# Mutating a nanobody against a bacterial metallopeptidase family protein

Target, a bacterial metallopeptidase family protein: MAATDFDQLVKRALKRIPAEFREIMQRENIAVVVLDWPDPQLVEEVLGDKTDLLYGLFTGIPLPDRQTQDMELPNIIHLFRGPLEQDFPAPGELEREVAITLFHEIGHFMGMDEETLEKRGYG

Starting nanobody, numbered sequentially along its chain: EVQLVESGGGLVQPGRSLTLSCAASGFNVIFAVMGWYRQAPGKQRELVAAIFDETTMYADSVKGRFTISRDNAKNSIYLQMNSLRPEDTALYYCAARPVGGTTQYWGQGTQVTVSS

The two are predicted to dock like this:
């Protein structure tokens, strides 16, 4: 899928996110950035196996822990197109998984741990 | 312990170039959001550029003139500053936030002065 087509798919996936979460992302200026593939060393650090597929990653200070926005390095939600397209090659399937990935990473921004995210169906 | 050591500052003429370096220890730069800030006298410290993985971000005032980069082997980040202006005069700080934590670390800064 061309990069511009994937960007359009991400925009559609964002509309599946409840409006309250989209408003929070805009208010807190959370960047959503698409990369093709994560660094393998990063995958190993996050997932424990560099051959696993990492679909998304929140890097930043969760909302409950934030102190000073002017002095904070950027908060970023990354989506990794390569892993997503590899595991979910059908376009409708891909859009649904991108939305799930976004919900998961938004949960991290909101301060949810992995156990809570899985109980809510984000993981 | 985490340490950030900036270097490469100095006095340069307007229109010239300068490269700042930030050597990190106590963490791997691959696993951190890294960035450069600057603070001019009497002004608030402001973000100049940030990097994580292949993603870079820049303040509007420096876009097209400054480039942030990372060297994993040297565990360092750099700021290439081209077409320098007097308003770029500031103390430049390296900052890092390692993945998995909430602590943001700061270097001591390196002075850049752009003057005739």
């Amino acid at each position: 899928m061309a990069a511009t087509d994937f960007d359009q798919l991400v925009k559609r996936a964002l509309k599946r996110i409840p409006a309250e979460f989209r408003e929070i992302m805009q208010r807190e200026n959370i960047a959503v950035v698409v990369l093709d593939w994560p660094d393998p060393q990063l995958v190993e650090e996050v997932l424990g196996d560099k051959t696993d597929l990492l679909y998304g990653l929140f890097t930043g200070i969760p909302l409950p822990d934030r102190q000073t926005q002017d002095m904070e390095l950027p908060n970023i939600i990354h989506l990794f197109r390569g892993p997503l397209e590899q595991d979910f090659p059908a376009p409708g399937e891909l859009e649904r998984e991108v939305a799930i990935t976004l919900f998961h990473e938004i949960g991290h921004f909101m301060g949810m741990d992995e156990e809570t995210l899985e109980k809510r169906g984000y993981g | 312990e985490v340490q950030l050591v900036e270097s490469g500052g100095g006095l340069v003429q307007p229109g010239r170039s300068l490269t700042l370096s930030c050597a990190a220890s106590g963490f791997n730069v691959i696993f951190a959001v890294m960035g450069w800030y600057r603070q001019a006298p009497g002004k608030q410290r402001e973000l100049v550029a940030a990097i994580f993985d292949e993603t870079t971000m820049y303040a509007d005032s420096v876009k097209g003139r400054f480039t942030i980069s990372r060297d994993n082997a040297k565990n360092s980040i750099y700021l290439q500053m081209n077409s320098l202006r007097p308003e770029d005069t500031a103390l430049y700080y390296c900052a890092a936030r390692p993945v998995g934590g909430t602590t943001q670390y700061w270097g001591q800064g390196t002075q850049v002065t752009v003057s005739s």

All structures and binding effects described here are computed, not measured.

## Design 1: R97N+G101L

For R97N+G101L, the predicted binding verdict is unfavorable. In CDR3, R97 lies against target G60, I61 and L73 and hydrogen-bonds to the backbone of L73 and P74. The shorter asparagine keeps only I61. Binder L101 finds no stable partner, and although binder T102 gains target D65, the lost arginine contacts probably matter more.

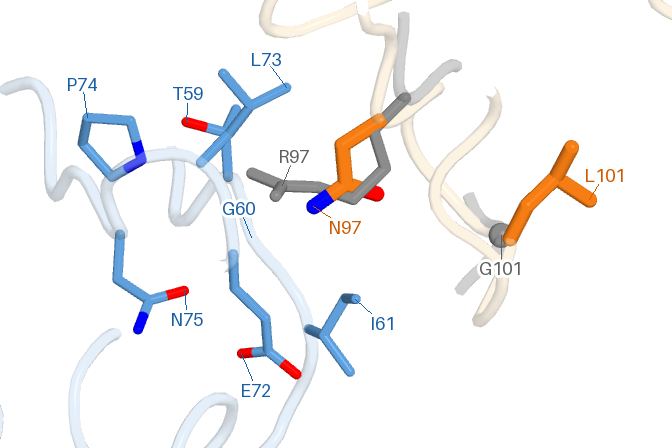
R97N+G101L near target G60, I61, L73 and P74, with old side chains gray, new ones orange and target residues blue. Each close-up shows one of several predicted models, with close polar atoms joined by dashes; the text counts only contacts that most of the models share.

## Design 2: E54L+T55I

Compared with the parent, E54L+T55I shows a loss of predicted affinity. In CDR2, E54 grazes target L35, while T55 touches target V33 and hydrogen-bonds to H78. The variant cannot be placed reliably, but isoleucine lacks threonine's hydroxyl, so losing that bond is a plausible cost.

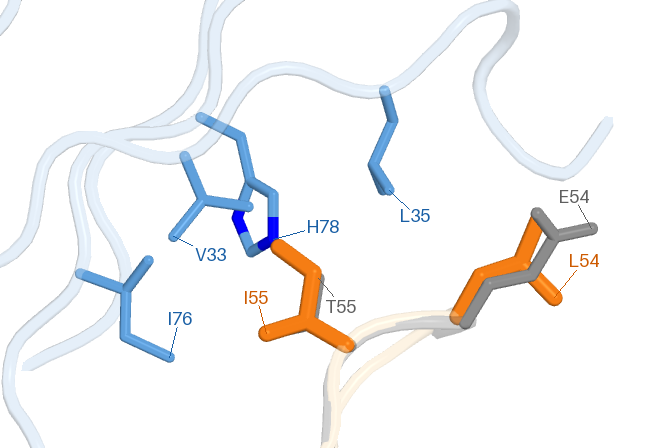
E54L+T55I overlaid on the parent's pose, near target V33, L35 and H78.

## Design 3: G35W+Q104R

G35W+Q104R is evaluated for binding, and the computed call is strongly unfavorable. Q104 in CDR3 hydrogen-bonds to the backbone of target M71 and L73, and G35 in CDR1 sits just within reach of L73. No dependable pose emerges. Tryptophan may crowd this target loop, or arginine may fail to reproduce glutamine's bonds.

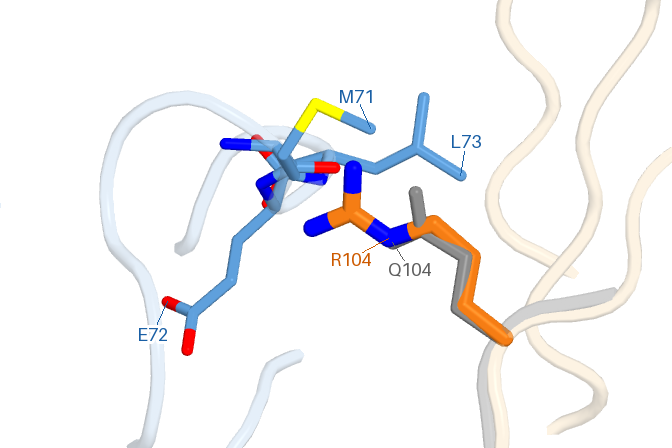
Q104R overlaid on the parent's pose, near target M71, E72 and L73.

## Design 4: D53K+Q104W

For D53K+Q104W, the predicted verdict is strongly unfavorable. D53 in CDR2 bonds to the backbone of target D39, despite their like charges. Lysine could ease that repulsion but risks the bond, while tryptophan removes the amide of binder Q104. With the variant's placement uncertain, neither mutation can be singled out.

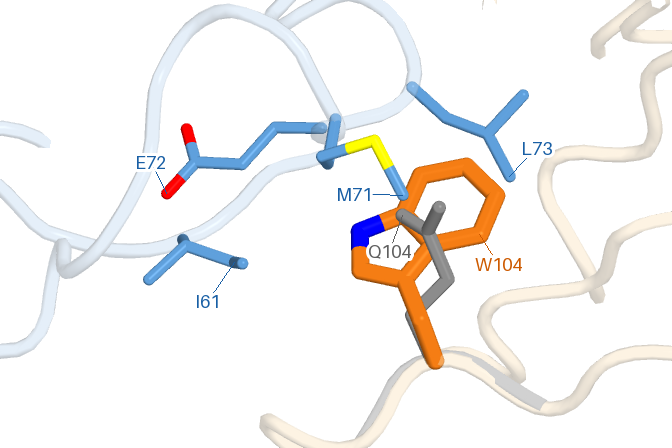
Q104W overlaid on the parent's pose, near target I61, M71, E72 and L73.

## Design 5: F31V

Relative to the parent, F31V gains predicted affinity. In CDR1, F31 rests against Q41, L42 and E45 on a target helix. Valine keeps L42 and E45, while neighboring binder I30 picks up Q41. An aliphatic side chain may fit this surface more comfortably than a rigid ring. This design becomes the parent.

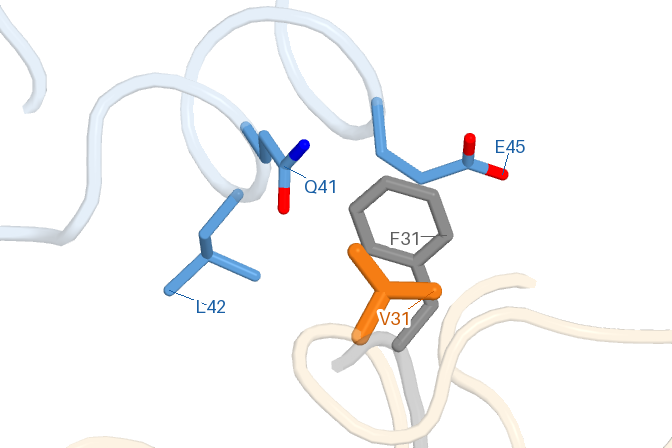
F31V beside target Q41, L42 and E45.

## Design 6: N28P+V31L

The computed binding call on N28P+V31L is favorable. Leucine reaches farther than valine, adding target Q41 to L42 and E45. Binder N28 has no lasting contact, whereas proline brushes Q41 and may stiffen CDR1. Either could help, and both are carried forward.

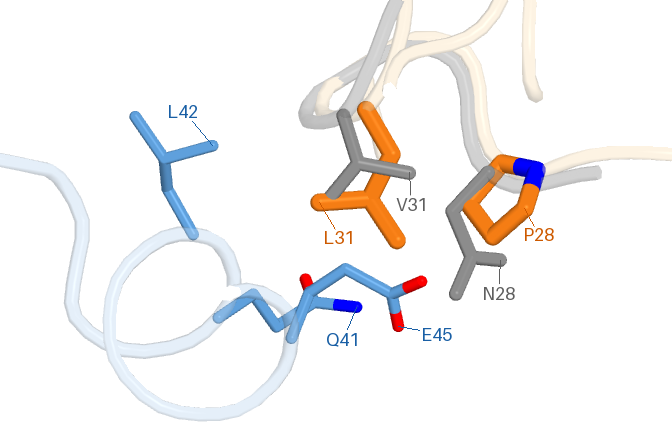
N28P+V31L beside target Q41, L42 and E45.

## Design 7: V33Y

Looking at V33Y, the predicted verdict is strongly unfavorable. The binder's V33, in CDR1, touches target L73. Tyrosine adds P74 and I76 and bonds to the P74 backbone. However, binder R97 loses its own bond to that backbone, and binder A50 and A95 lose P74 and L73, respectively. The ring appears to gain contacts by displacing more useful ones.

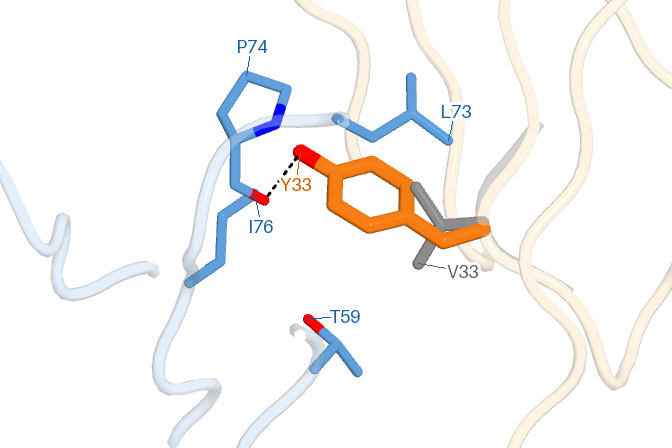
V33Y beside target L73, P74 and I76.

## Design 8: V33Y+R97T

Against the parent, V33Y+R97T shows a large loss of predicted affinity. Tyrosine now also reaches target T59 and G60, but binder T97 only skims I61 and L73, without arginine's backbone bonds. Binder D53 also loses its bond to target D39. Shortening residue 97 evidently does not rescue the tyrosine.

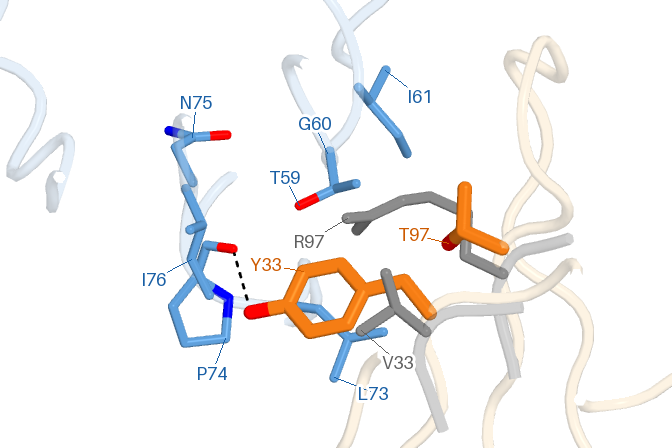
V33Y+R97T near target T59, G60, I61, L73 and P74.

## Design 9: L31I+V33A

When L31I+V33A is evaluated, the computed call is unfavorable. In CDR1, isoleucine keeps target Q41 and E45 but misses L42, and alanine scarcely reaches target L73. Binder V99 gains contact with the helix, yet thinner packing at the two hydrophobic sites probably outweighs this.

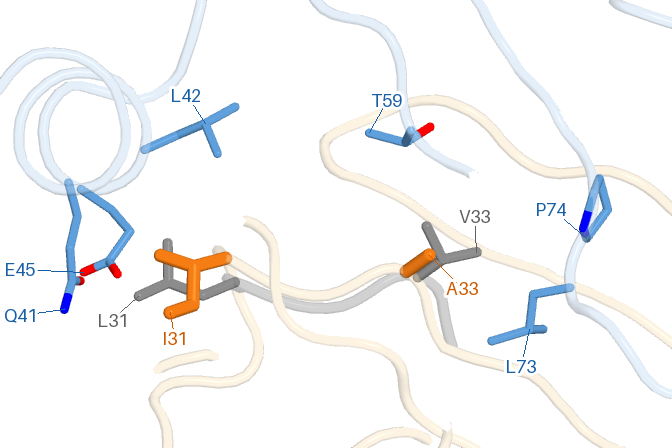
L31I+V33A near target Q41, L42, E45 and L73.

## Design 10: L31R+D53G

For L31R+D53G, the predicted verdict is strongly unfavorable. Arginine forms a salt bridge with target E45 but gives up Q41 and L42. Glycine abandons target L35 and the D39 backbone bond. The charges look better matched, but that apparently cannot repay the lost packing and hydrogen bond.

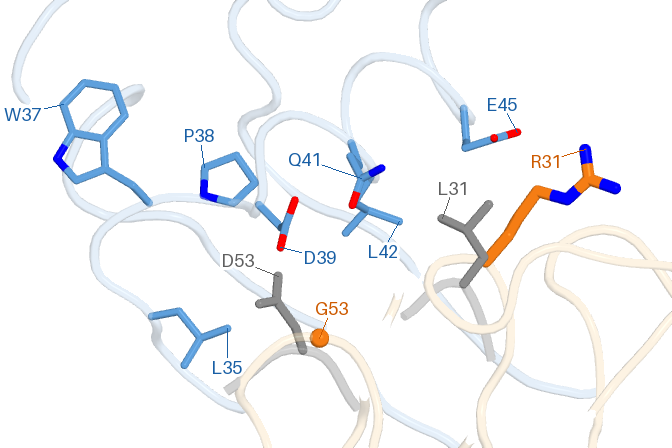
L31R+D53G near target L35, D39, Q41, L42 and E45.

## Design 11: I30Y+V99I

Compared with the parent, I30Y+V99I shows a large drop in predicted affinity. I30 in CDR1 touches target D39 and Q41. Tyrosine keeps only Q41, which binder L31 now loses. In CDR3, residue 99 stays at the edge of contact either way. Disturbed CDR1 packing is a possible cause, though these modest changes hardly explain so large a drop.

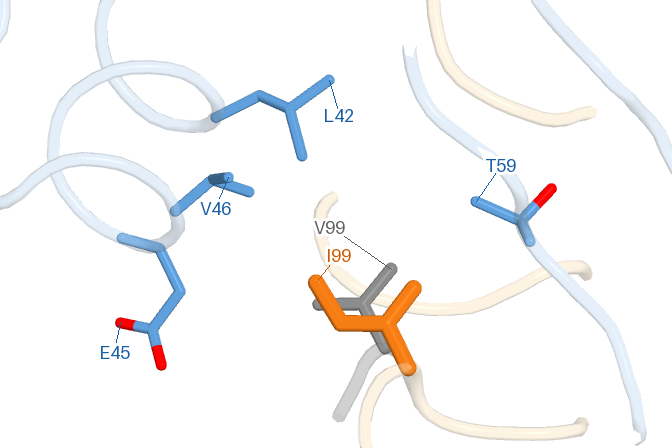
V99I near target L42, E45, V46 and T59.

## Design 12: G35N+T102I

The computed binding call on G35N+T102I is strongly unfavorable. In the parent, T102 in CDR3 rests against target I61, and binder G35 lies near target L73. The new contacts cannot be modelled with confidence. As in design 3, there may be no room for a larger residue at binder position 35, but neither design isolates that change.

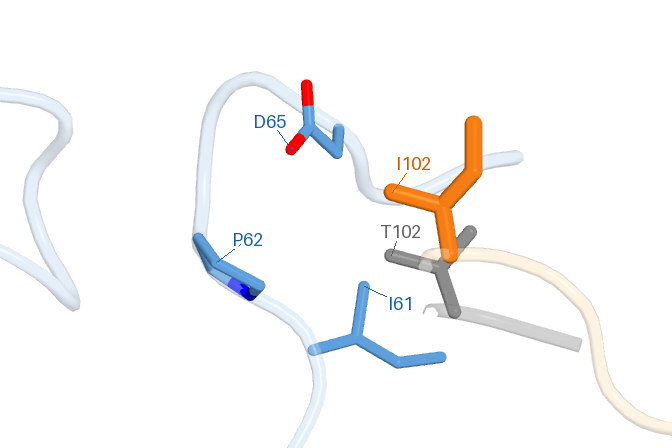
T102I overlaid on the parent's pose, near target I61, P62 and D65.

## Design 13: R97W

Looking at R97W, the predicted verdict is strongly unfavorable. Tryptophan retains target L73 but loses G60, I61 and arginine's backbone bonds. Binder framework residue Y37 also loses its bonds to target M71 and L73. This single mutation suggests that the loop needs arginine's slender reach and hydrogen-bond donors, which bulk cannot replace.

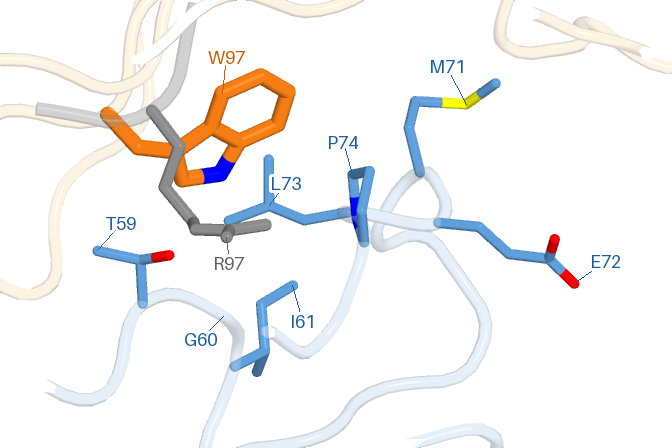
R97W near target G60, I61, M71, L73 and P74.

## Design 14: V33M+V99I

Relative to the parent, V33M+V99I gains predicted affinity. Methionine keeps target L73 and adds T59, P74 and I76. Unlike tyrosine, it costs its neighbors no contacts, probably because its flexible chain adapts to the available space. Binder I99 settles against target E45, which valine only brushes. V99I also appears in design 11, making methionine the likelier contributor, though it is not tested alone. Both mutations join the parent.

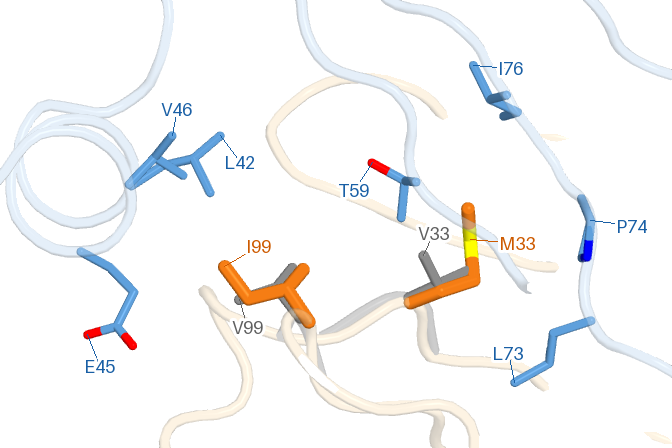
V33M+V99I near target E45, T59, L73, P74 and I76.

## Design 15: F52Y+R97S

F52Y+R97S is evaluated, and the computed call is strongly unfavorable. F52 in CDR2 nestles among target L42, L57, T59 and H78, where an added hydroxyl may be hard to accommodate. Serine is probably too short to make the backbone bonds of binder R97. Without a trustworthy pose, both explanations remain tentative.

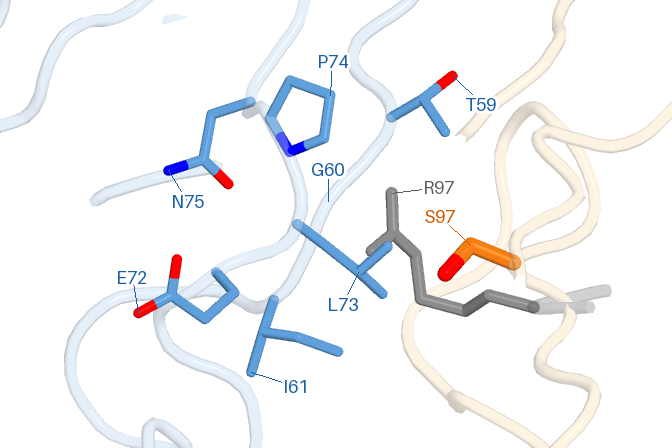
R97S overlaid on the parent's pose, near target G60, I61, L73 and P74.

## Design 16: D53N

Against the parent, D53N loses predicted affinity. Asparagine keeps target L35, which binder E54 now also contacts, and removes the like-charge pairing with target D39. However, the hydrogen bond to the D39 backbone disappears. That bond seems to be worth more than relief from the repulsion.

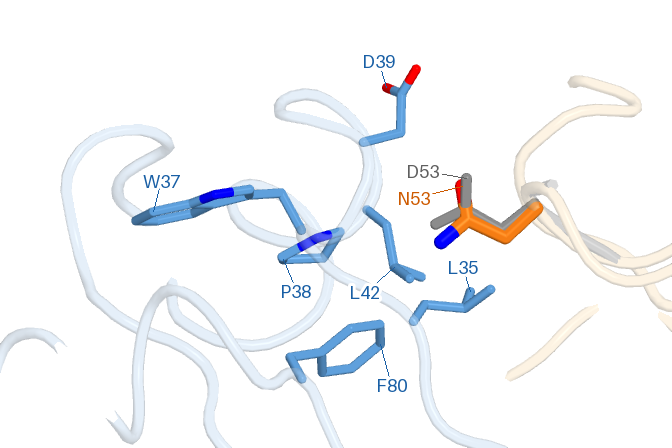
D53N near target L35, P38 and D39.

## The design carrying N28P+F31L+V33M+V99I

Design 14 is the best overall, with predicted binding far better than that of the starting nanobody.

Its sequence: EVQLVESGGGLVQPGRSLTLSCAASGFPVILAMMGWYRQAPGKQRELVAAIFDETTMYADSVKGRFTISRDNAKNSIYLQMNSLRPEDTALYYCAARPIGGTTQYWGQGTQVTVSS

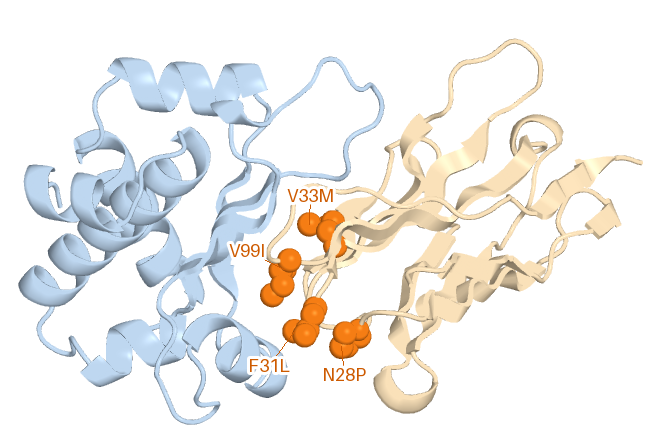
The final complex, with the target pale blue, the binder pale orange and the N28P+F31L+V33M+V99I side chains as orange spheres.

## What this target wants from a binder

The predictions favor a binder that grips the target loop from M71 to P74. Binder Y37, R97 and Q104 hydrogen-bond to its backbone, while R45, L47, A50, M57, A95 and W106 cover its hydrophobic side chains. At binder position 33, flexible methionine is favored for filling the adjoining space.

Along the target helix, the predictions favor aliphatic side chains, as in binder I30, L31 and I99. In CDR2, they favor keeping aromatic F52 and the hydrogen-bonding D53 and T55, although only D53 is tested alone.

They disfavor replacing binder R97 and placing aromatic rings at 31 or 33. On the weaker evidence of paired mutations, they also disfavor enlarging G35, replacing Q104 or putting tyrosine at 30. An added contact or a better charge match tends not to pay when it costs an existing hydrogen bond to the target's backbone.